# Substitutions in a nanobody against a muconolactone Delta-isomerase family protein

A helix-borne glutamate sits among mostly hydrophobic side chains at the binding site of the target, a muconolactone Delta-isomerase family protein from Aurantimicrobium. The structures and binding effects described here all come from computational prediction, not laboratory testing.

Target sequence: MSEFMVISTFKPGTDMSDVMKVVEEEKLKVKELQAAGRMGQIFLAVPQGKVFINLDAEDAVAAEAAVKELPMSAWWDLEVFTLSGKA

Starting nanobody sequence: EVQLVESGGGLVQPGGSLRLSCTASGMISSLNVMGWYRQAPGNQRELAATISNDGVIKYADSVKGRFTISRDKNTVYLQMNSLKPEDTAVYYCHLFEFLYLDGAKQYWGQGTQVTVSS

Numbering is sequential along each chain, not by an antibody scheme. Each round alters the reference, the best binder so far, and is compared with it.

## CDR3 and the surrounding loops

Round 1 makes L99S in CDR3, where the leucine only grazes target L44. If it is introduced, binding is predicted to weaken sharply. The variant cannot be placed reliably on the target. So light a contact does not explain this, though the leucine may support the loop's shape.

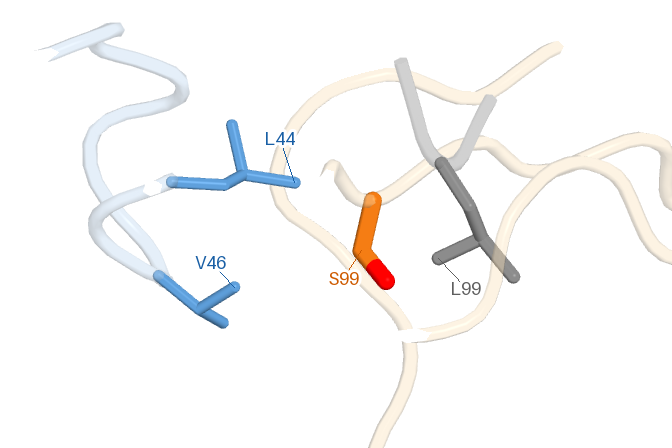
L99S overlaid on the reference pose near target L44 and V46, with the old side chain gray, the new one orange and target residues blue. The close-ups each come from a single predicted structure, whose polar contacts are dashed; some don't hold up in repeat predictions, and the text doesn't count them.

Round 2 combines S30M, L31E, Y100L and G103W. Binder S30 hydrogen-bonds to the backbone of target P47 and G49, L31 meets target F10 and G49, and G103 brushes target M20. Binder Y100 hydrogen-bonds to the target's glutamate, E26, in a pocket lined by I42, L44, V51, M72 and W76. Per the model, the set probably lowers affinity greatly. No dependable pose emerges, perhaps because leucine underfills the pocket or glutamate suits F10 poorly.

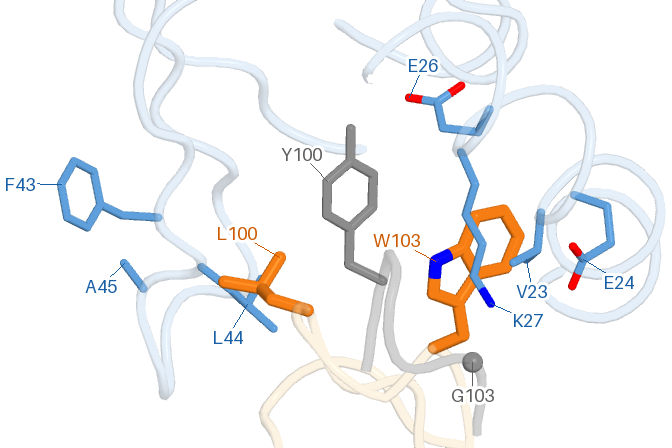
Y100L and G103W overlaid on the reference pose, with target V23, E26, K27 and L44.

Round 3 assesses S52T, I57T, F96L and Q106H. Of the original residues, only F96 steadily touches the target, at M20. The binder is predicted to underperform the reference. None of the new residues holds a contact, although binder L31 reaches target M16. Losing the M20 contact may contribute, but is not tested separately.

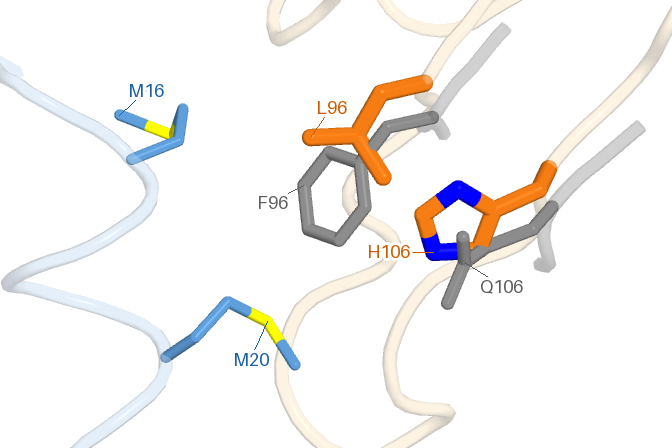
F96L and Q106H with target M16 and M20.

Round 4 makes A104L, replacing an alanine that rests against target M20. With this substitution, binding is expected to weaken. Leucine touches the same methionine, so the extra bulk adds no partner, and the contacts leave the decline unexplained.

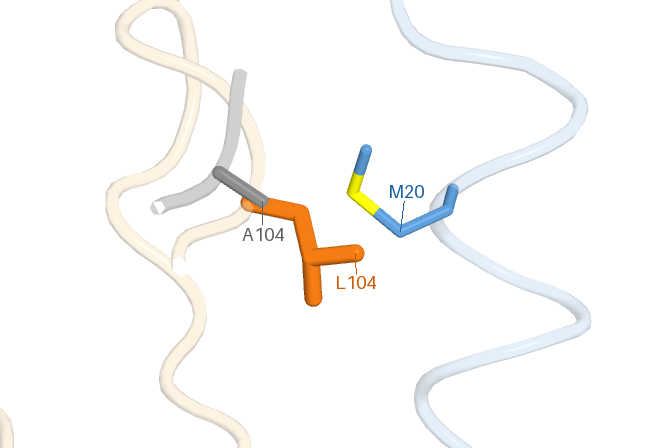
A104L with target M20.

## The polar rim and the pocket

Round 5 makes K58N in CDR2, where lysine forms a salt bridge with target D15 and a hydrogen bond with target S17. The model suggests that this lowers affinity. Asparagine keeps neither interaction, presumably being too short and uncharged. A new backbone hydrogen bond between binder S30 and target V46 does not appear to compensate.

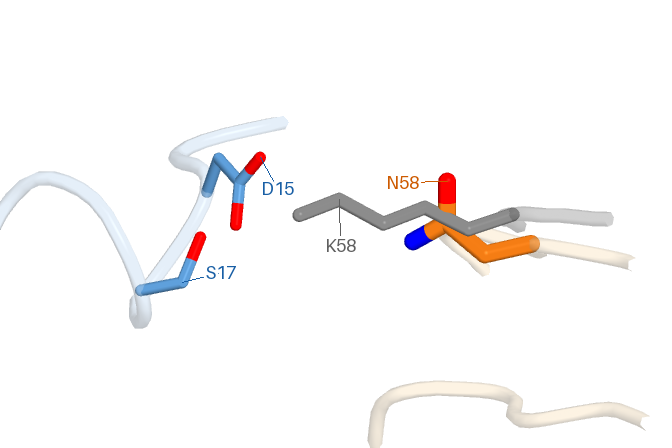
K58N with target D15 and S17.

Round 6 assesses Y100F, removing the hydroxyl that bonds to target E26. The binder falls behind the reference in the prediction. The ring keeps target L44 and V51 but shifts toward F10, V46 and G49, and binder K58 loses its salt bridge. The hydroxyl therefore seems to fix the ring in the pocket and help orient the binder.

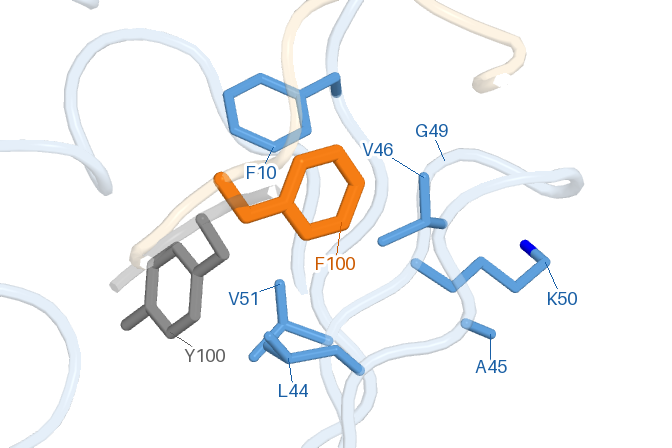
Y100F with target F10, L44, V46, G49 and V51.

Round 7 combines L31I, D54N, Y100I and L101F. Binder L31 and Y100 contact target F10 and the pocket, respectively; D54 hydrogen-bonds to the backbone of target G13, and L101 lies against target E26, K27 and V30. If these are introduced, predicted binding weakens greatly. The complex is poorly defined. Isoleucine cannot reproduce tyrosine's hydrogen bond, which is one possible cause among several.

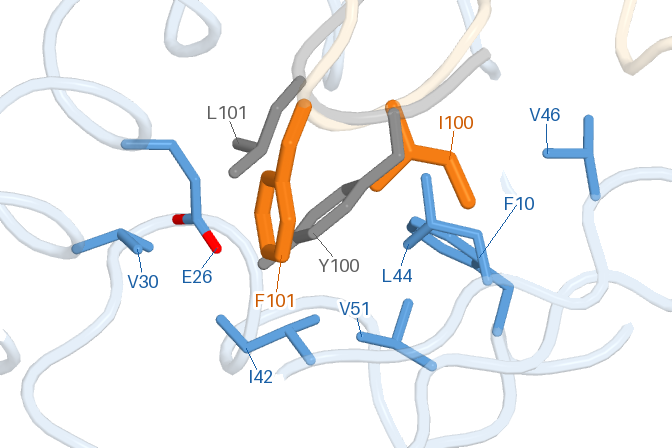
Y100I and L101F with target E26, V30, I42, L44 and V51.

Round 8 introduces S29T, F96L, F98E and L101R. Binder S29 skims target V46, F96 touches target M20, and L101 leans on the helix bearing target K27. Binder F98 sits among target F10, M16, V19, M20 and M72. Per the model, affinity probably drops steeply. No binding mode is well supported, plausibly in part because burying glutamate among nonpolar residues is costly.

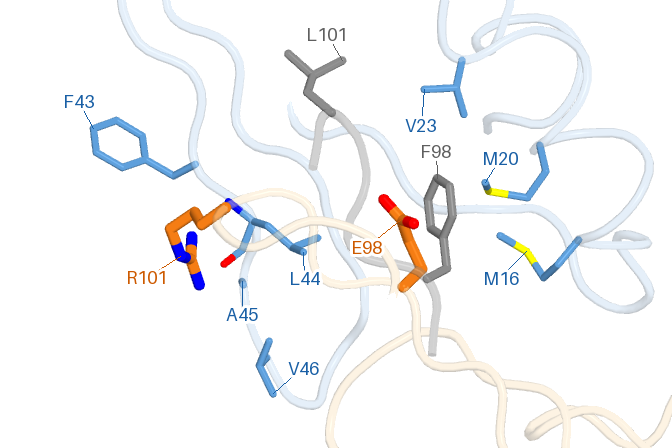
F98E and L101R overlaid on the reference pose, with target M16, M20, V23 and L44.

Round 9 assesses S29Q, D54R, F98Y and Y100W, altering the contacts with target V46, G13, the methionine-rich patch and the pocket. The binder is predicted to fall far short of the reference. Its position becomes uncertain. Both central residues remain aromatic, so aromatic character alone appears insufficient in this combination.

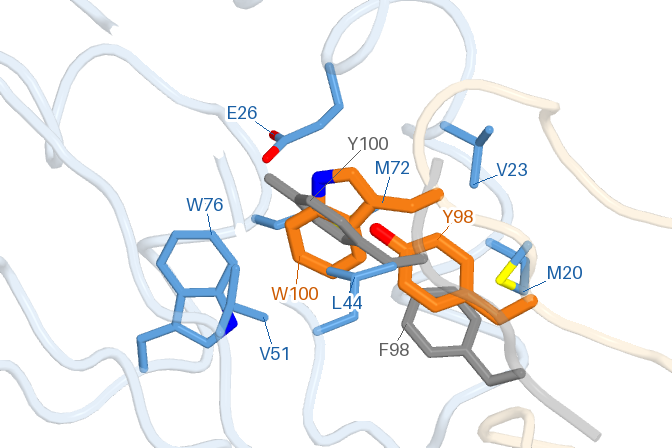
Y100W and F98Y with target M20, E26, L44, M72 and W76.

## The margins of the hydrophobic patch

Round 10 combines V33T, E97Q, L99I and A104L. Binder V33 and L99 lightly touch target M16 and L44, respectively; E97 has no steady partner, and A104 meets target M20. If these are introduced, binding is predicted to improve, and the variant becomes the reference. Binder I99 settles against target V46, T33 and Q97 brush target M16, and L104 keeps target M20. Binder L31 and F98 gain target T14 and V23, respectively, while some rim contacts lapse. Since A104L alone was unfavorable, the gain probably arises from its companions or from the combination.

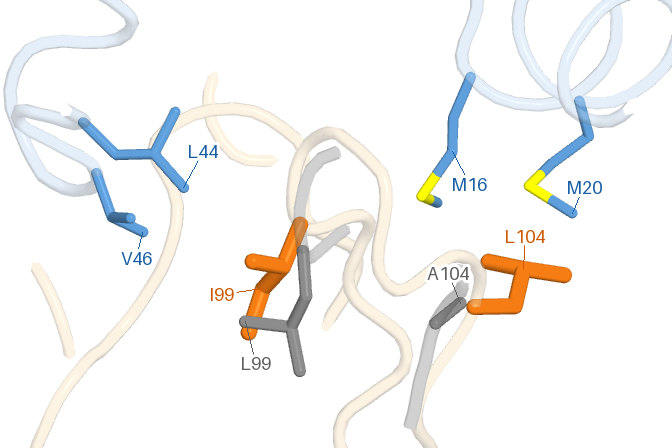
A104L and L99I with target M16, M20, L44 and V46.

Round 11 makes F96E, replacing a ring that now only grazes target M16. Per the model, this probably boosts affinity, and it is carried forward. Glutamate has no steady partner here. Binder L101 regains target E26, while the new T14 and V23 contacts disappear. These shifts do not clearly explain the gain, but the ring seems dispensable in this background.

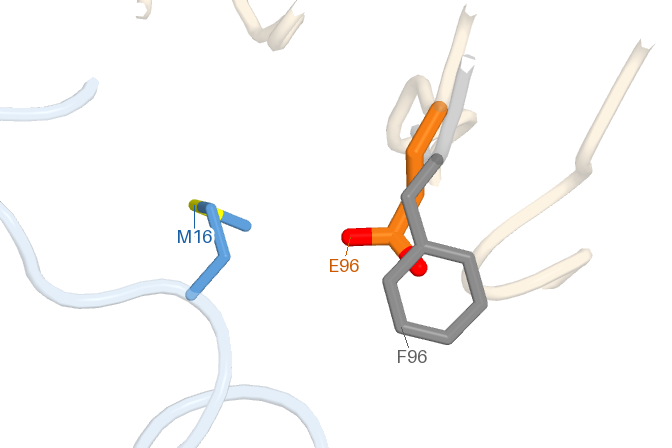
F96E with target M16.

Round 12 assesses S30I, D54S, V56T and D102E. Binder S30 hydrogen-bonds to the backbone of target G49, D54 skims target G13, and the others lack steady contacts. The binder is predicted to outperform the reference and replaces it. Binder I30 now lies against target G49, S54 sits closer to target G13, and T56 brushes target D15. Binder L31 adds target T14 and V19, and N53 bonds to the T14 backbone, although F98 and L101 lose target F10 and E26, respectively. A closer fit along the G13–D15 loop may underlie the shared gain.

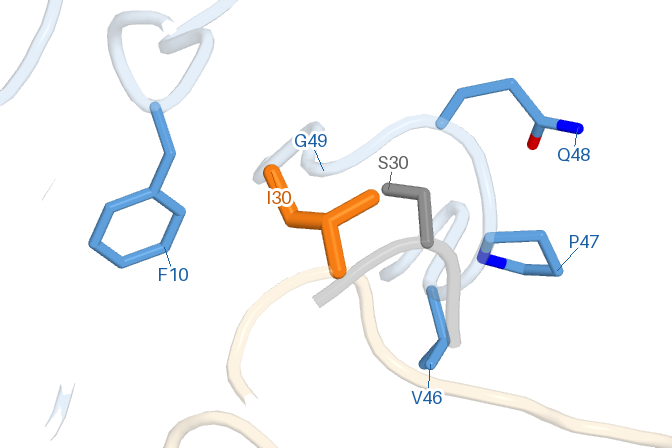
S30I with target F10, V46, P47 and G49.

## CDR1, CDR2 and the helical face

Round 13 combines M27T, F98R, L101Q and L104Y. Binder M27 contacts target V46 and P47, F98 fills the methionine-rich patch, L101 meets target K27 and V30, and L104 covers target M16 and M20. With these substitutions, binding is expected to weaken severely. The model settles on no reliable arrangement, possibly because every replacement adds polarity at a hydrophobic contact.

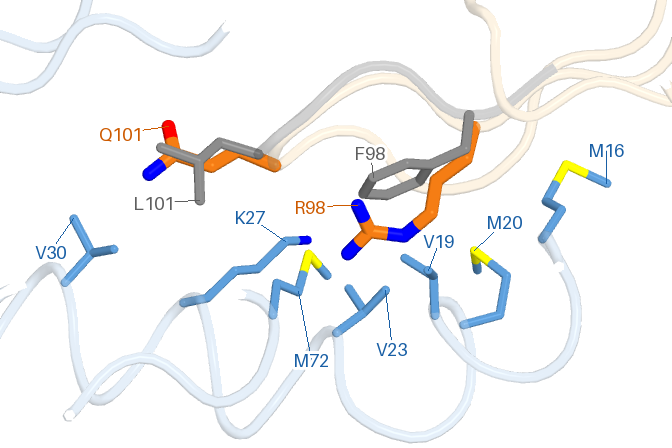
F98R and L101Q overlaid on the reference pose, with target M16, M20, K27, V30 and M72.

Round 14 introduces S29L, L31Y, T33I and N53L. Binder S29 and T33 graze target V46 and M16, respectively; L31 nestles among target F10, T14, M16 and V19, and N53 bonds to the T14 backbone. The model points to much lower affinity. The pose is unresolved. Tyrosine may crowd the leucine's niche, and a leucine side chain cannot hydrogen-bond as asparagine can.

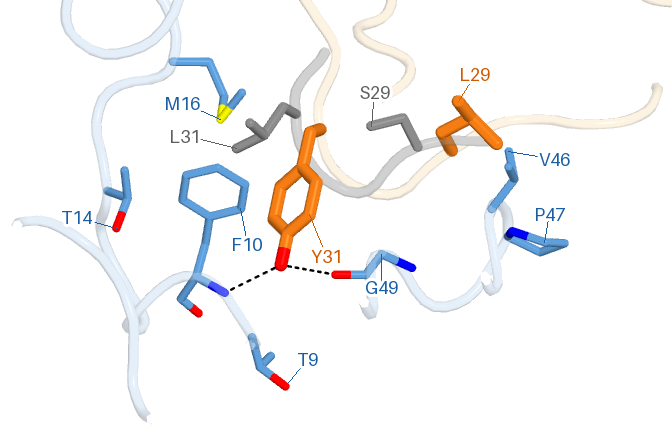
L31Y and S29L with target F10, T14, M16 and V46.

Round 15 assesses N32M, at a position in slight contact with target M16. The binder is predicted to perform like the reference, which is retained. Methionine makes the same glancing contact, suggesting that added hydrophobicity finds little to engage.

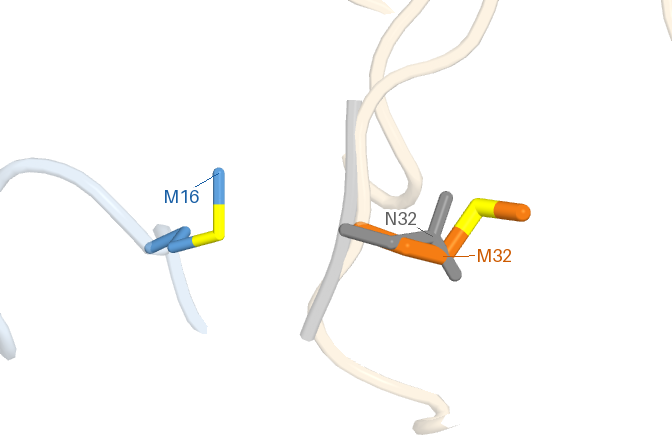
N32M with target M16.

Round 16 restores starting residues through I30S, S54D, E96F and L104A. Binder I30 and S54 touch target G49 and G13, respectively; E96 now touches target M16, and L104 spans target M16 and M20. If these reversions are introduced, predicted binding weakens. Binder S30 bonds to the backbone of target V46 and G49, D54 loosens from target G13, and F96 and A104 meet target M20. Binder L31 and N53 lose target T14, and L31 also loses target V19, again suggesting that the fit around this loop matters.

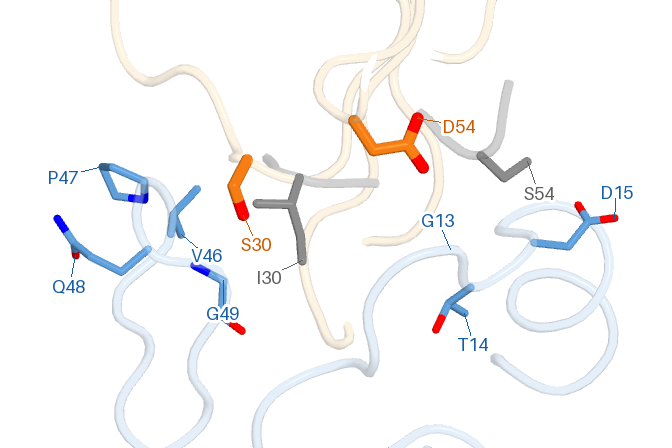
I30S and S54D with target G13, T14, V46 and G49.

Round 17 combines L31K, S54R, F98W and Y100F, replacing residues that engage target F10, G13, the methionine-rich patch and E26. Per the model, affinity probably falls markedly. No trustworthy complex results. Y100F was already unfavorable alone, and lysine in a largely nonpolar niche may compound the loss.

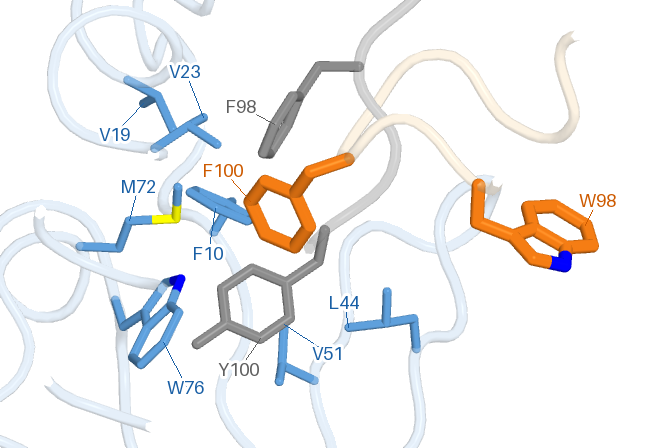
Y100F and F98W with target F10, V19, L44, M72 and W76.

Round 18 assesses M27F, S29G, N53H and L101R. Binder M27 contacts target V46 and P47, S29 skims target V46, N53 bonds to target T14, and L101 meets target K27 and V30. The binder is predicted to trail the reference badly. Binder H53 preserves the backbone bond, but F27 and G29 only brush target V46 and P47. Binder R101 makes glancing contacts with target K27, V30, Q34 and I42. Looser packing and repulsion from K27 may both contribute.

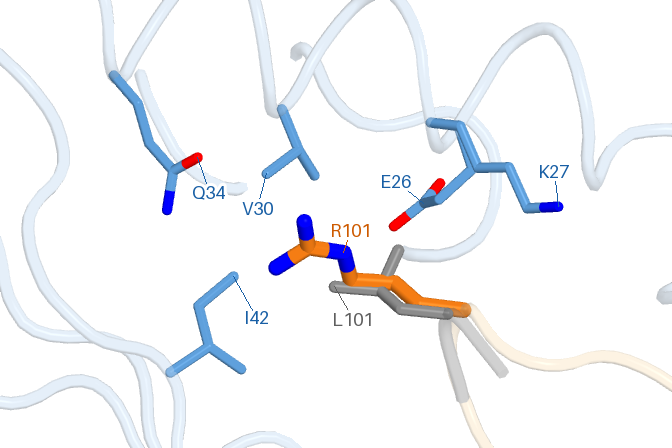
L101R with target E26, K27, V30, Q34 and I42.

Round 19 makes L104W, where leucine covers target M16 and M20. If tryptophan is introduced, binding is expected to weaken. It keeps both methionines, but CDR1 shifts: binder S29 and I30 bond to the backbone of target V46 and P47, respectively, while I30 loses target G49 and L31 loses target T14 and V19. The larger ring may tilt the binder away from its earlier fit.

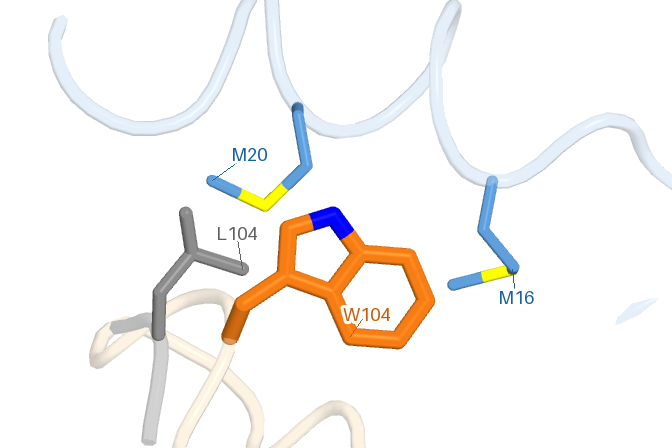
L104W with target M16 and M20.

## What the predictions favor

The best design is that of round 12, carrying S30I, V33T, D54S, V56T, F96E, E97Q, L99I, D102E and A104L. It is predicted to bind far better than the starting nanobody, with a confidently modelled interface.

Final sequence: EVQLVESGGGLVQPGGSLRLSCTASGMISILNTMGWYRQAPGNQRELAATISNSGTIKYADSVKGRFTISRDKNTVYLQMNSLKPEDTAVYYCHLEQFIYLEGLKQYWGQGTQVTVSS

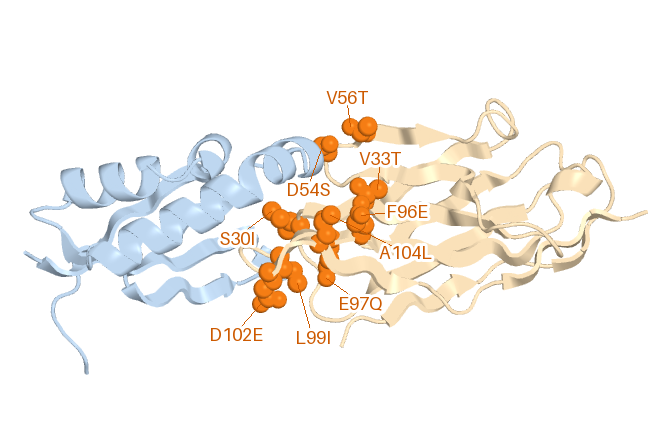
The final complex, with the target pale blue, the binder pale orange and side chains that differ from the start as orange spheres.

The predictions favor a hydrophobic CDR3 core with one well-placed polar group: tyrosine at binder position 100, filling the pocket and bonding to target E26. Beside it, they favor phenylalanine at 98 for the methionine-rich patch, leucine at 101 against target K27 and V30, and an aliphatic residue at 99. Positions 98 and 101 change only in combinations, so their preferences are less certain.

At the rim, the favored arrangement has binder M27 against target V46 and P47, I30 against target G49, L31 between target F10 and V19, and N53 and a small S54 along the G13–T14 backbone. Binder K58 is worth retaining on evidence from the starting design. Position 96 accepts glutamate, whereas leucine at 104 appears to depend on its context.

The predictions argue against removing the hydroxyl at 100, placing serine at 99 or tryptophan at 104, and, more tentatively, putting charges at 31, 98 or 101.